The target is a DUF1905 domain-containing protein: MIIEITGPIWFWKGPAPWYFVTVPAEESSTIKAIAGLVTYGWGVIPAQVQIGKTRWSTSLIPKDGLYLVPIKKTIRLAEQLNEGDEVTLQLEIGE

The starting binder is a nanobody, numbered sequentially along its chain: QVQLVESGGGLVQPGRSLRLSCAASGYDSDFPLEAWYRQAPGKQRELVASINVLGRRYYADSVKGRFTISRDNGKNTVYLQMNSLKPEDTAVYYCNVDLTDYWGQGTQVTVSS

Computed backbone of the complex, before any changes:
């Protein structure tokens, strides 16, 4: 399943500082509907993510009924991304 | 590339405790999900515990109540406190980050009288 989302990068200060893009409610519901088919049986949802020309693997983080896409430092450097930037991501979930 | 170093294993009697450490180093060594796995001889590697960047923890049923995962974010170190150890906990313990295929050498835990 491939989902495209657009949203701002935001910063989480703790307990471990990290940068995220929030998956909007409609797309989060779509992901949740297939979660039982794509999890490793302990609630982790693996995803392939693409921003621009950069593609990487990550785990989607559930929070408050939505999913968060973690944006690691190496990706932010490669795509010259900063807090507050509006980005478009492709999420590939499942086979 | 990230490097993972596990430590703290050993030979202990049943009912004793061990604390495992995993130090991550290298470029971009912070990860949104960190986990401990174990592998006994002749078995597949299995998840023991995980902690995500929001501080949520997961434990396999076989260790729940006995093991505690924690993270020292200032030192890029993840710990596994293993209490009330049983012979069936005998395995090589590995840490892993964000479901990558990067694995360290592991640390042997042997629980025997």
């Amino acid at each position: 399943m491939i989902i495209e989302i657009t949203g701002p990068i935001w910063f989480w200060k703790g307990p471990a500082p990290w940068y995220f893009v929030t998956v909007p409610a409609e797309e989060s519901s779509t992901i949740k509907a297939i979660a039982g088919l794509v999890t490793y049986g302990w609630g982790v949802i693996p995803a392939q993510v693409q921003i621009g020309k950069t593609r990487w693997s990550t785990s989607l983080i559930p929070k408050d009924g939505l999913y968060l896409v973690p944006i690691k430092k190496t990706i932010r450097l490669a795509e010259q991304l900063n807090e507050g930037d509006e980005v478009t991501l492709q999420l590939e979930i499942g086979e | 590339q990230v490097q993972l170093v596990e430590s703290g294993g050993g030979l202990v009697q049943p009912g004793r405790s061990l604390r495992l450490s995993c130090a991550a180093s290298g470029y971009d060594s912070d990860f949104p999900l960190e986990a401990w796995y174990r592998q006994a001889p002749g078995k597949q590697r299995e998840l023991v515990a995980s902690i995500n960047v929001l501080g949520r923890r997961y434990y396999a049923d076989s260790v729940k109540g006995r093991f505690t995962i924690s993270r020292d974010n200032g030192k890029n170190t993840v710990y596994l406190q293993m209490n009330s150890l049983k012979p069936e906990d005998t395995a090589v313990y590995y840490c892993n980050v964000d479901l990558t295929d990067y694995w360290g050498q592991g640390t042997q835990v042997t629980v025997s009288s």

All structures and binding outcomes here are computed predictions, not measurements.

The first step tries Y27L+S50N+V53K, and predicted binding is severely impaired. In the starting binder, Tyr27 rests on target Thr74, Ser50 on target Trp42, and Val53 against target Ala16, Trp18 and Phe20. The variant cannot be placed reliably on the target. A charge in that nonpolar patch is a plausible cause, though no swap is isolated. The starting design remains the parent, the design on which the next swaps are made.

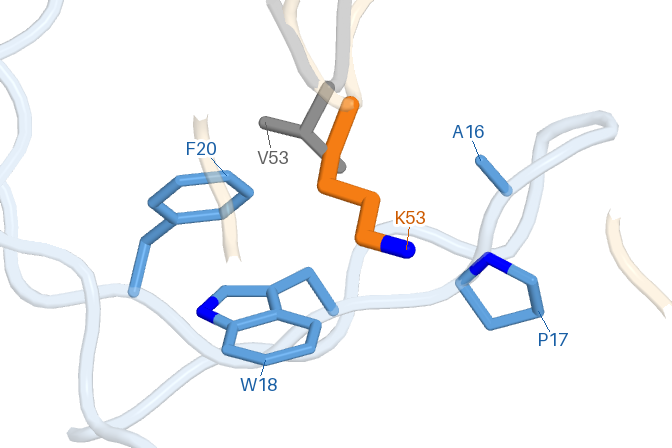
V53K beside target Ala16, Trp18 and Phe20, with the old side chain gray, the new one orange and target residues blue. Each close-up shows one of several predicted models, with close polar atoms joined by dashes; the text counts only contacts that most of the models share.

If L33Y+N52T is made, the binder is expected to bind better. In CDR1, Tyr33 keeps the leucine's contacts with target Val44 and Ser59 and trades target Trp42 for Tyr40. In CDR2, Thr52 sits against target Ile61 as the asparagine did. Either the added ring or threonine's methyl group may suit these largely nonpolar neighbours. This variant becomes the parent.

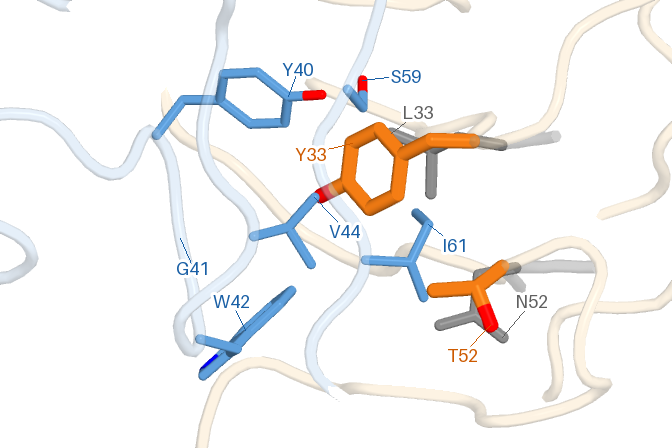
L33Y+N52T with target Tyr40, Trp42, Val44, Ser59 and Ile61.

Against the new parent, F31M+Y33N computes as strongly negative for binding. Binder Phe31 only grazes target Trp18 and Lys72, and methionine just grazes Trp18. Binder Asn33 leaves target Tyr40, Val44 and Ser59 for Trp42 and Ile61, which suggests that a small amide cannot cover the surface the ring did.

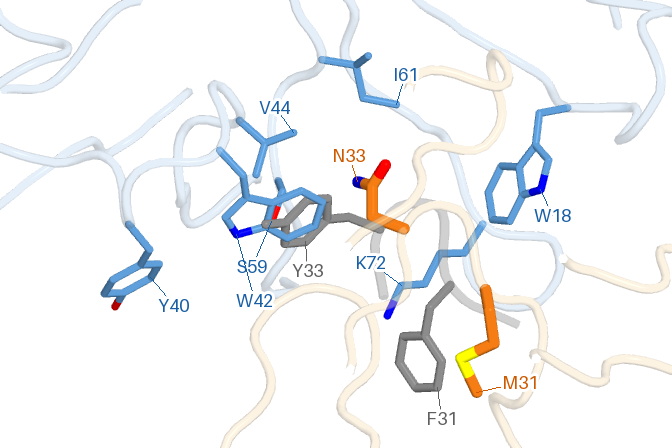
F31M+Y33N with target Trp18, Tyr40, Trp42, Val44 and Ile61.

Applied to the parent, F31K+Y33W is predicted to be highly detrimental. Binder Lys31 hardly reaches target Trp18, while Trp33 keeps target Tyr40 and hydrogen-bonds to Ser59 but loses Val44. Binder Tyr27 and Asp28 also lose their packing around target Lys72 and Thr74, so the pair may unsettle CDR1 as a whole.

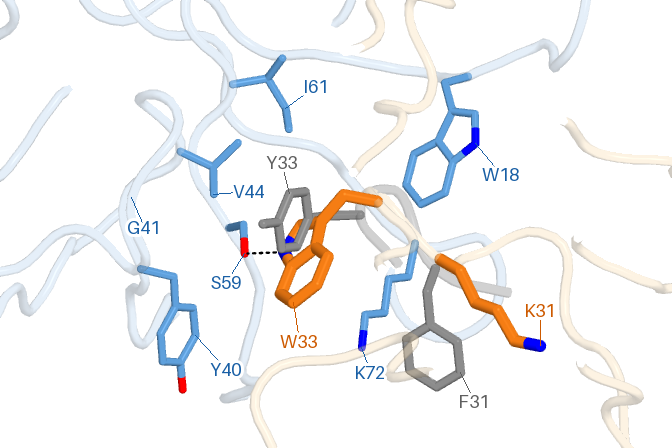
F31K+Y33W with target Trp18, Tyr40, Val44, Ser59 and Lys72.

In modelled binding, the T52Y+V53I variant is badly impaired. The parent's Thr52 lies on target Ile61, and its Val53 on target Ala16, Trp18 and Phe20. Both swaps add bulk and may overfill a close fit, but there is no trustworthy pose to confirm that.

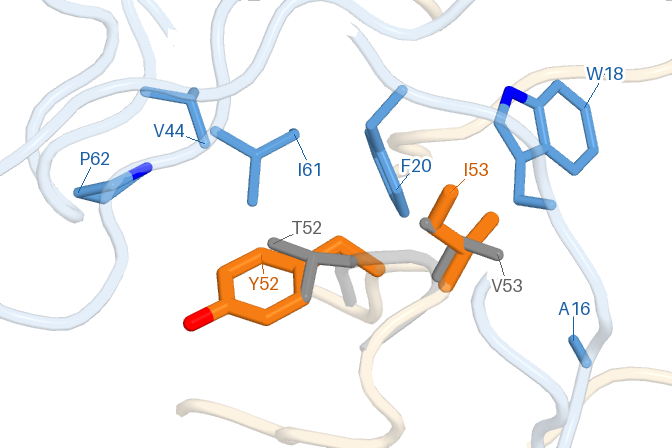
T52Y+V53I with target Ala16, Trp18, Phe20 and Ile61.

With D28Y+D98V, the binder is predicted to bind far worse. The parent's Asp28 forms a salt bridge with target Lys72 and a hydrogen bond to Thr74, and its Asp98, in CDR3, touches target Thr58 and hydrogen-bonds to Ser59. The variant's placement is uncertain, plausibly because removing both carboxylates takes away polar anchors in separate loops.

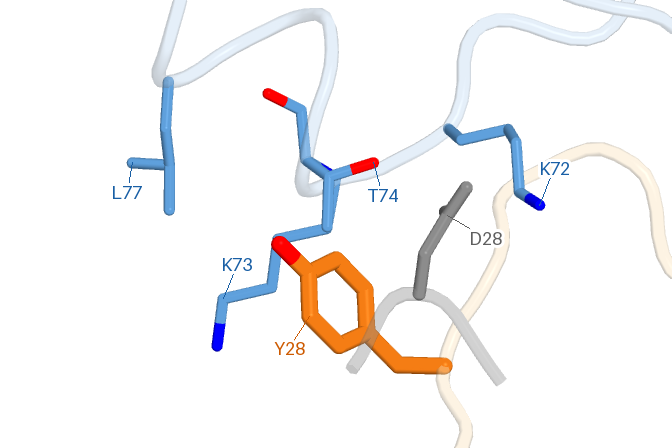
D28Y, laid onto the parent's pose, with target Lys72, Lys73, Thr74 and Leu77.

The computed outcome of S50T+D98R is strongly negative for binding. Binder Thr50 meets target Trp42 as the serine did. Binder Arg98 gives up target Thr58 and the hydrogen bond to Ser59, lying instead against target Tyr40 and Pro46. The long cation seems a poor substitute for a short hydrogen-bond acceptor, although S50T may share the blame.

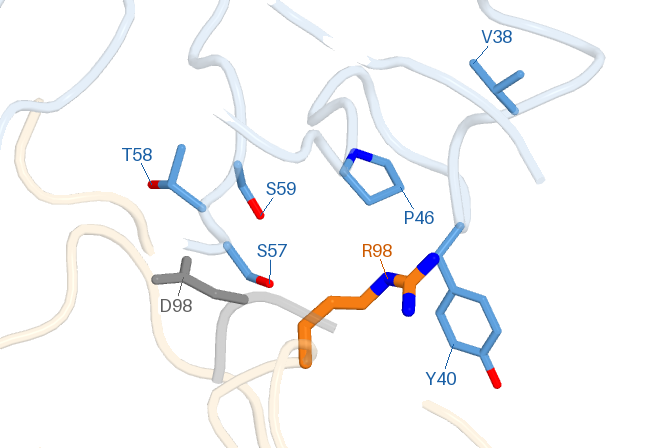
D98R with target Tyr40, Pro46, Thr58 and Ser59.

Y33L+Y58R is predicted to be detrimental to binding. Where binder Tyr33 lay against target Tyr40, Val44 and Ser59, leucine only brushes Val44 and Ser59. In CDR2, Arg58 retains the tyrosine's contact with target Trp42, so the thinner packing at binder position 33 is the more visible explanation.

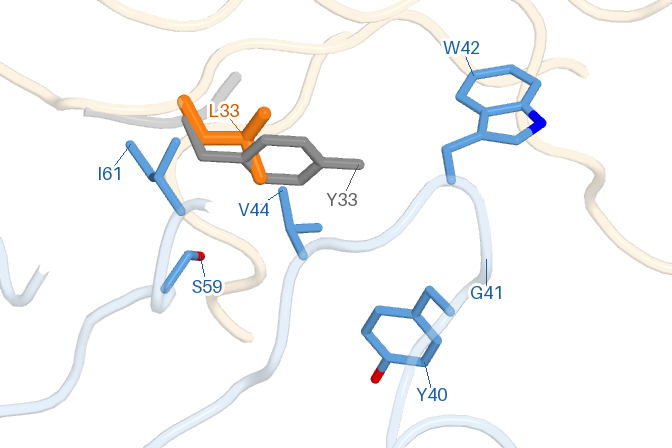
Y33L with target Tyr40, Trp42, Val44 and Ser59.

Binding-wise, the Y33W+L54K variant is predicted to be greatly impaired. The parent's Leu54 nestles among target Trp12, Phe20, Ile61 and Lys63. A lysine there would put charge among nonpolar groups and near another lysine, while tryptophan may fit poorly where binder Tyr33 sat. Both are inferences, since the variant settles into no dependable pose.

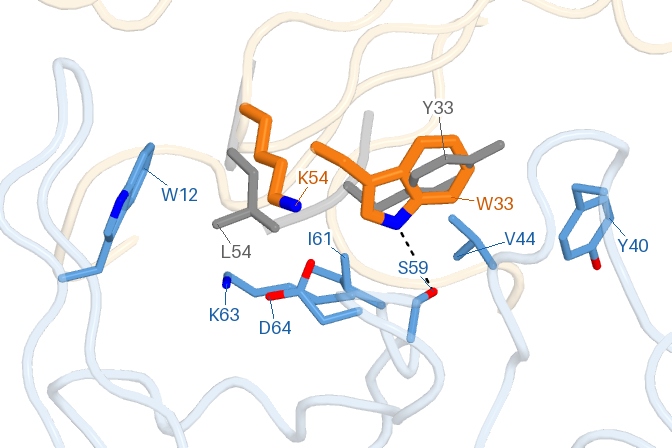
Y33W+L54K with target Trp12, Tyr40, Val44, Ile61 and Lys63.

If P32Y+Y33L+R57T is made, the binder is expected to bind worse. Binder Tyr32 keeps the proline's partners, target Trp18 and Pro70, adds Ile61 and Lys72, and hydrogen-bonds to target Thr58 and the Ser59 backbone. Binder Leu33 shifts to target Trp42, and binder position 57 has no stable contact either way. Meanwhile, binder Asp98 loses its hold on target Thr58 and Ser59, and Asp28 its packing against target Lys72. The new ring may displace useful interactions, so added contacts need not mean a better design.

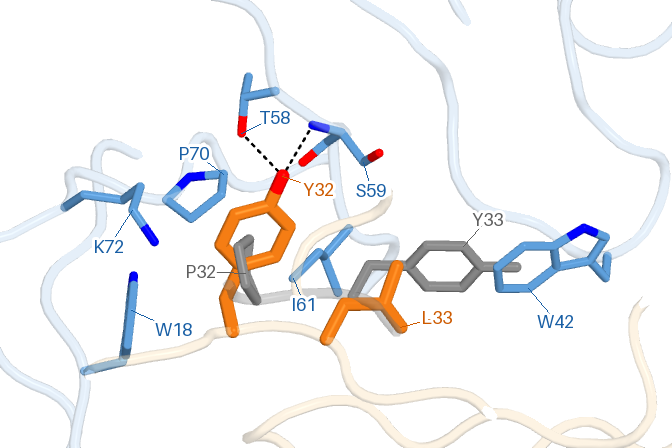
P32Y+Y33L with target Trp18, Trp42, Thr58, Ser59 and Pro70.

Relative to the parent, F31V+V53W computes as sharply negative for binding. Binder Phe31 is marginal to the interface, whereas Val53 sits directly against target Ala16, Trp18 and Phe20. No reliable complex emerges. An indole may be too large for the valine's site, though losing Phe31 could also alter the shape of CDR1.

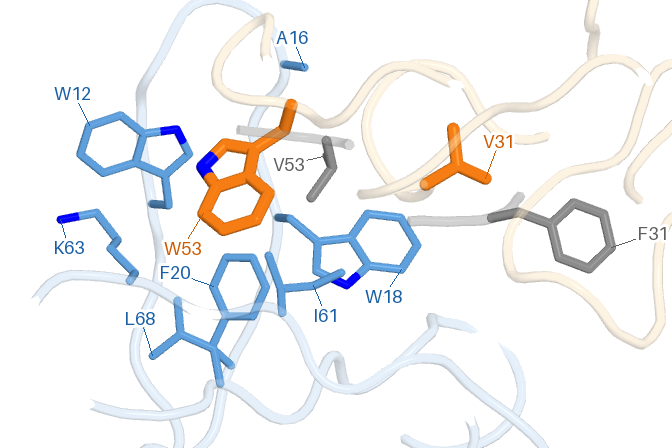
F31V+V53W with target Trp12, Ala16, Trp18 and Phe20.

Applied to the parent, T52I+Y59F is predicted to weaken binding. Binder Ile52 still meets target Ile61, and binder Phe59, like the tyrosine, only skims target Trp42. Binder Leu54 gains target Leu68, but binder Val53 and Asn73 both lose target Ala16. The larger side chain at position 52 may nudge CDR2 out of its seat.

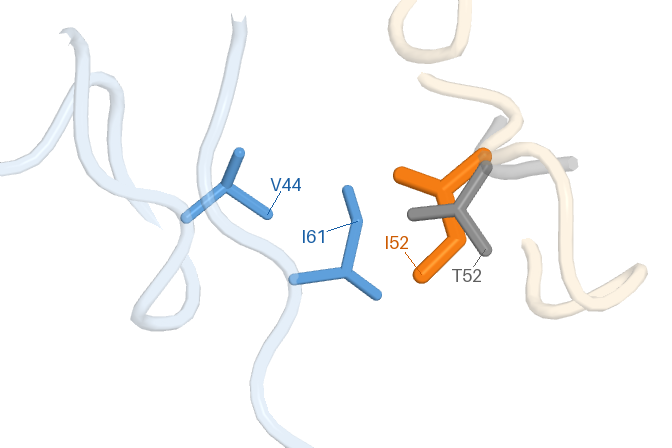
T52I with target Val44 and Ile61.

Predicted binding of the E34M+T100S variant is severely impaired. Neither binder position holds a lasting contact with the target, before or after, so the contacts do not explain this result.

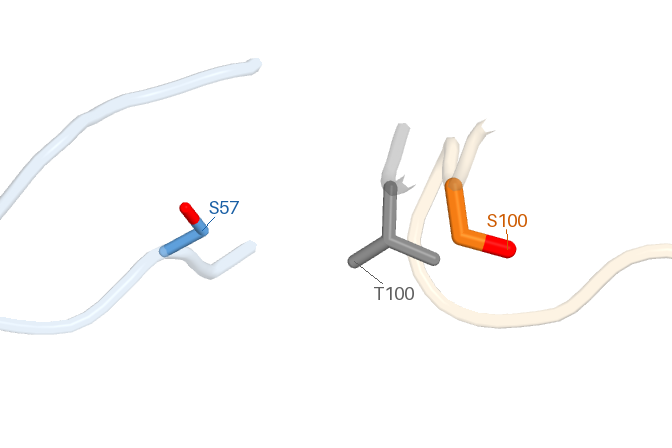
T100S with target Ser57.

With S29A+Y58K, the binder is expected to bind better. Binder Lys58 lies against target Trp42 as the tyrosine did and adds a hydrogen bond to its backbone, a role suited to an aliphatic chain tipped with a donor. Binder position 29 still makes no regular contact, but neighbouring Asp28 gains a backbone hydrogen bond to target Lys72, so either swap could contribute. Binder Tyr33 moves from target Tyr40 and Ser59 to bond with the Gly41 backbone, and binder Leu99 also leaves target Tyr40. This variant becomes the parent.

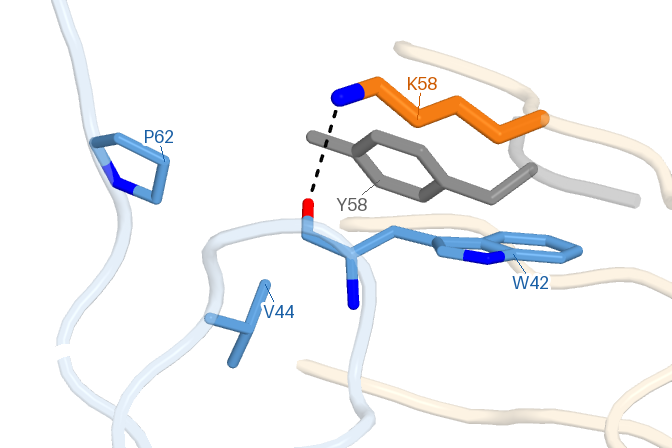
Y58K with target Trp42, Val44 and Pro62.

Against that parent, S50Q+T100S+D101N computes as positive for binding. Binder Gln50 keeps the serine's contact with target Trp42 and hydrogen-bonds to the backbone of target Gly41 and Trp42, presumably thanks to its longer reach. Binder Tyr33 releases target Gly41 and returns to Ser59. The CDR3 swaps make no persistent contact, leaving glutamine the likeliest, though unproven, contributor. Their success here also hints that E34M was the problem in E34M+T100S. All three swaps carry forward into the new parent.

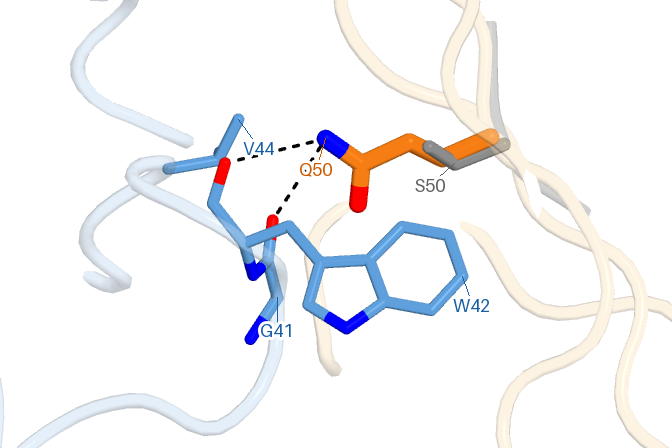
S50Q with target Gly41, Trp42 and Val44.

Y33L+V53I+K58Y is predicted to be highly detrimental to binding. Binder Leu33 and Ile53 keep their predecessors' partners, but Tyr58 lacks the lysine's bond to the target Trp42 backbone. Target Gly41 also loses its bond with binder Gln50 and its packing with binder Leu47 and Leu99. A new bond from binder Asp98 to the target Ser59 backbone apparently cannot offset the looser hold on that loop.

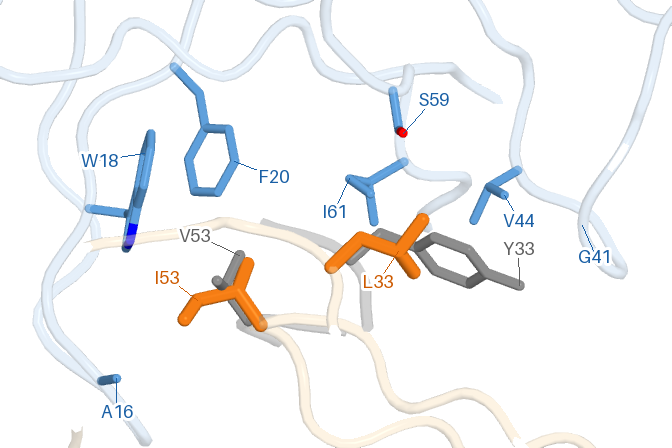
Y33L+V53I with target Ala16, Trp18, Phe20, Val44 and Ser59.

In modelled binding, the Y27S+P32R variant is greatly impaired. Binder Arg32 preserves the proline's contacts with target Trp18 and Pro70. Binder Ser27, however, no longer holds target Thr74, and Asp28 loses both its grip on that threonine and its backbone hydrogen bond to target Lys72. The Tyr27 ring, the rigid Pro32 or both may keep CDR1 in register.

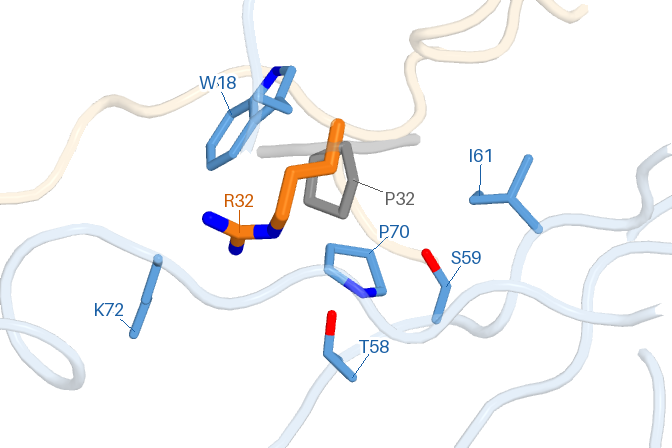
P32R with target Trp18, Pro70 and Lys72.

If Y33L+Q50S+R56G is made, the binder is predicted to bind far worse. Binder Leu33 still touches target Val44 and Ser59, but Ser50 loses the glutamine's bonds to the target Gly41 and Trp42 backbone, and Gly56 loses the arginine's bond to the target Pro62 backbone. Binder Leu47 and Leu99 also come off target Gly41. These losses seem to outweigh minor gains in CDR3 and any relief from removing a positive charge near target Lys63.

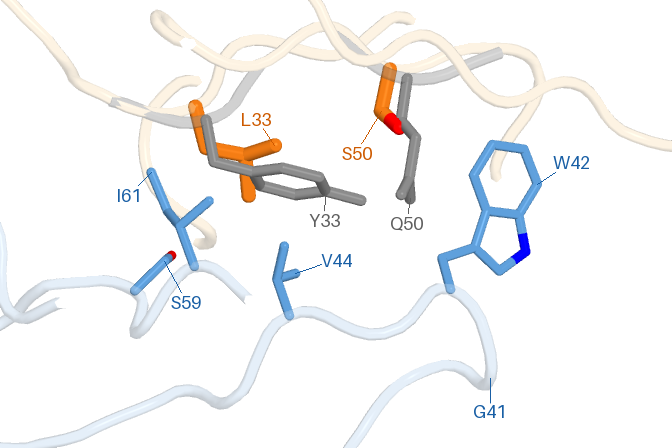
Y33L+Q50S with target Gly41, Trp42, Val44 and Ser59.

The computed outcome of V53S+Y59T is negative for binding. Binder Ser53 keeps target Trp18 but loses Ala16 and Phe20, suggesting that it is too small and polar for this patch. Binder position 59 still only brushes target Trp42. Binder Gln50 also loses its bond to target Gly41, and binder Leu99 trades that glycine for target Tyr40. The parent stands.

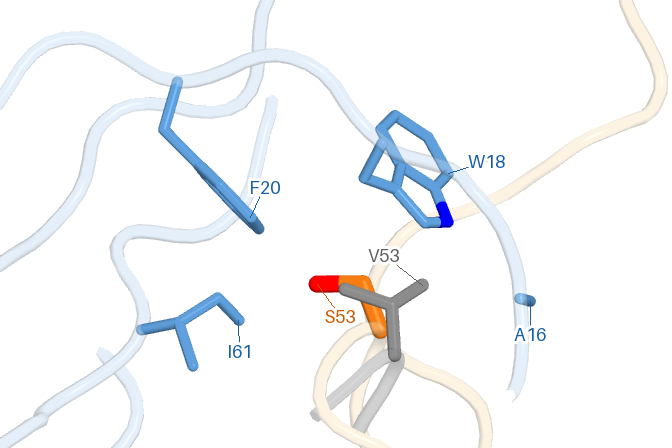
V53S with target Ala16, Trp18, Phe20 and Ile61.

The best design overall carries S29A+L33Y+S50Q+N52T+Y58K+T100S+D101N. It is predicted to bind far better than the start, and its interface is modelled with confidence.

Its sequence is: QVQLVESGGGLVQPGRSLRLSCAASGYDADFPYEAWYRQAPGKQRELVAQITVLGRRKYADSVKGRFTISRDNGKNTVYLQMNSLKPEDTAVYYCNVDLSNYWGQGTQVTVSS

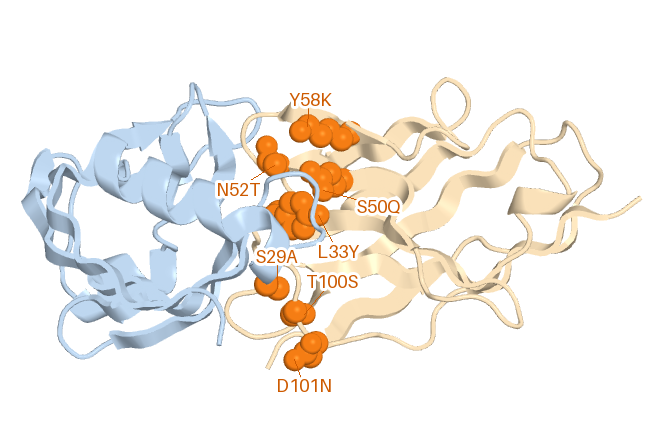
The whole final complex, with the target pale blue, the binder pale orange and side chains that differ from the start as orange spheres.

The predictions favor a binder that brings modestly sized nonpolar side chains to the target's aromatic patch: Val53 against target Ala16, Trp18 and Phe20, and Leu54 against target Trp12, Phe20, Ile61 and Leu68, with a compact Thr52 alongside. At the target's Gly41 and Trp42 loop, they favor long hydrogen-bond donors, binder Gln50 and Lys58, which can lie against the tryptophan while reaching the backbone. Tyrosine is the preferred residue at binder position 33, over target Val44 and Ser59. The polar anchors to keep are binder Asp28, facing target Lys72 and Thr74, and binder Asp98, facing target Ser59, supported by binder Tyr27 on target Thr74 and binder Pro32 on target Trp18 and Pro70.

The predictions disfavor charge at binder positions 53 and 54, extra bulk at 52 and 53, serine at 53, and replacing the anchoring aspartates, Pro32 or Tyr33. Binder Phe31 and Glu34 also deserve caution despite having little or no contact with the target. Because every step combines swaps, these preferences are inferences from combinations, and no swap's effect is established alone.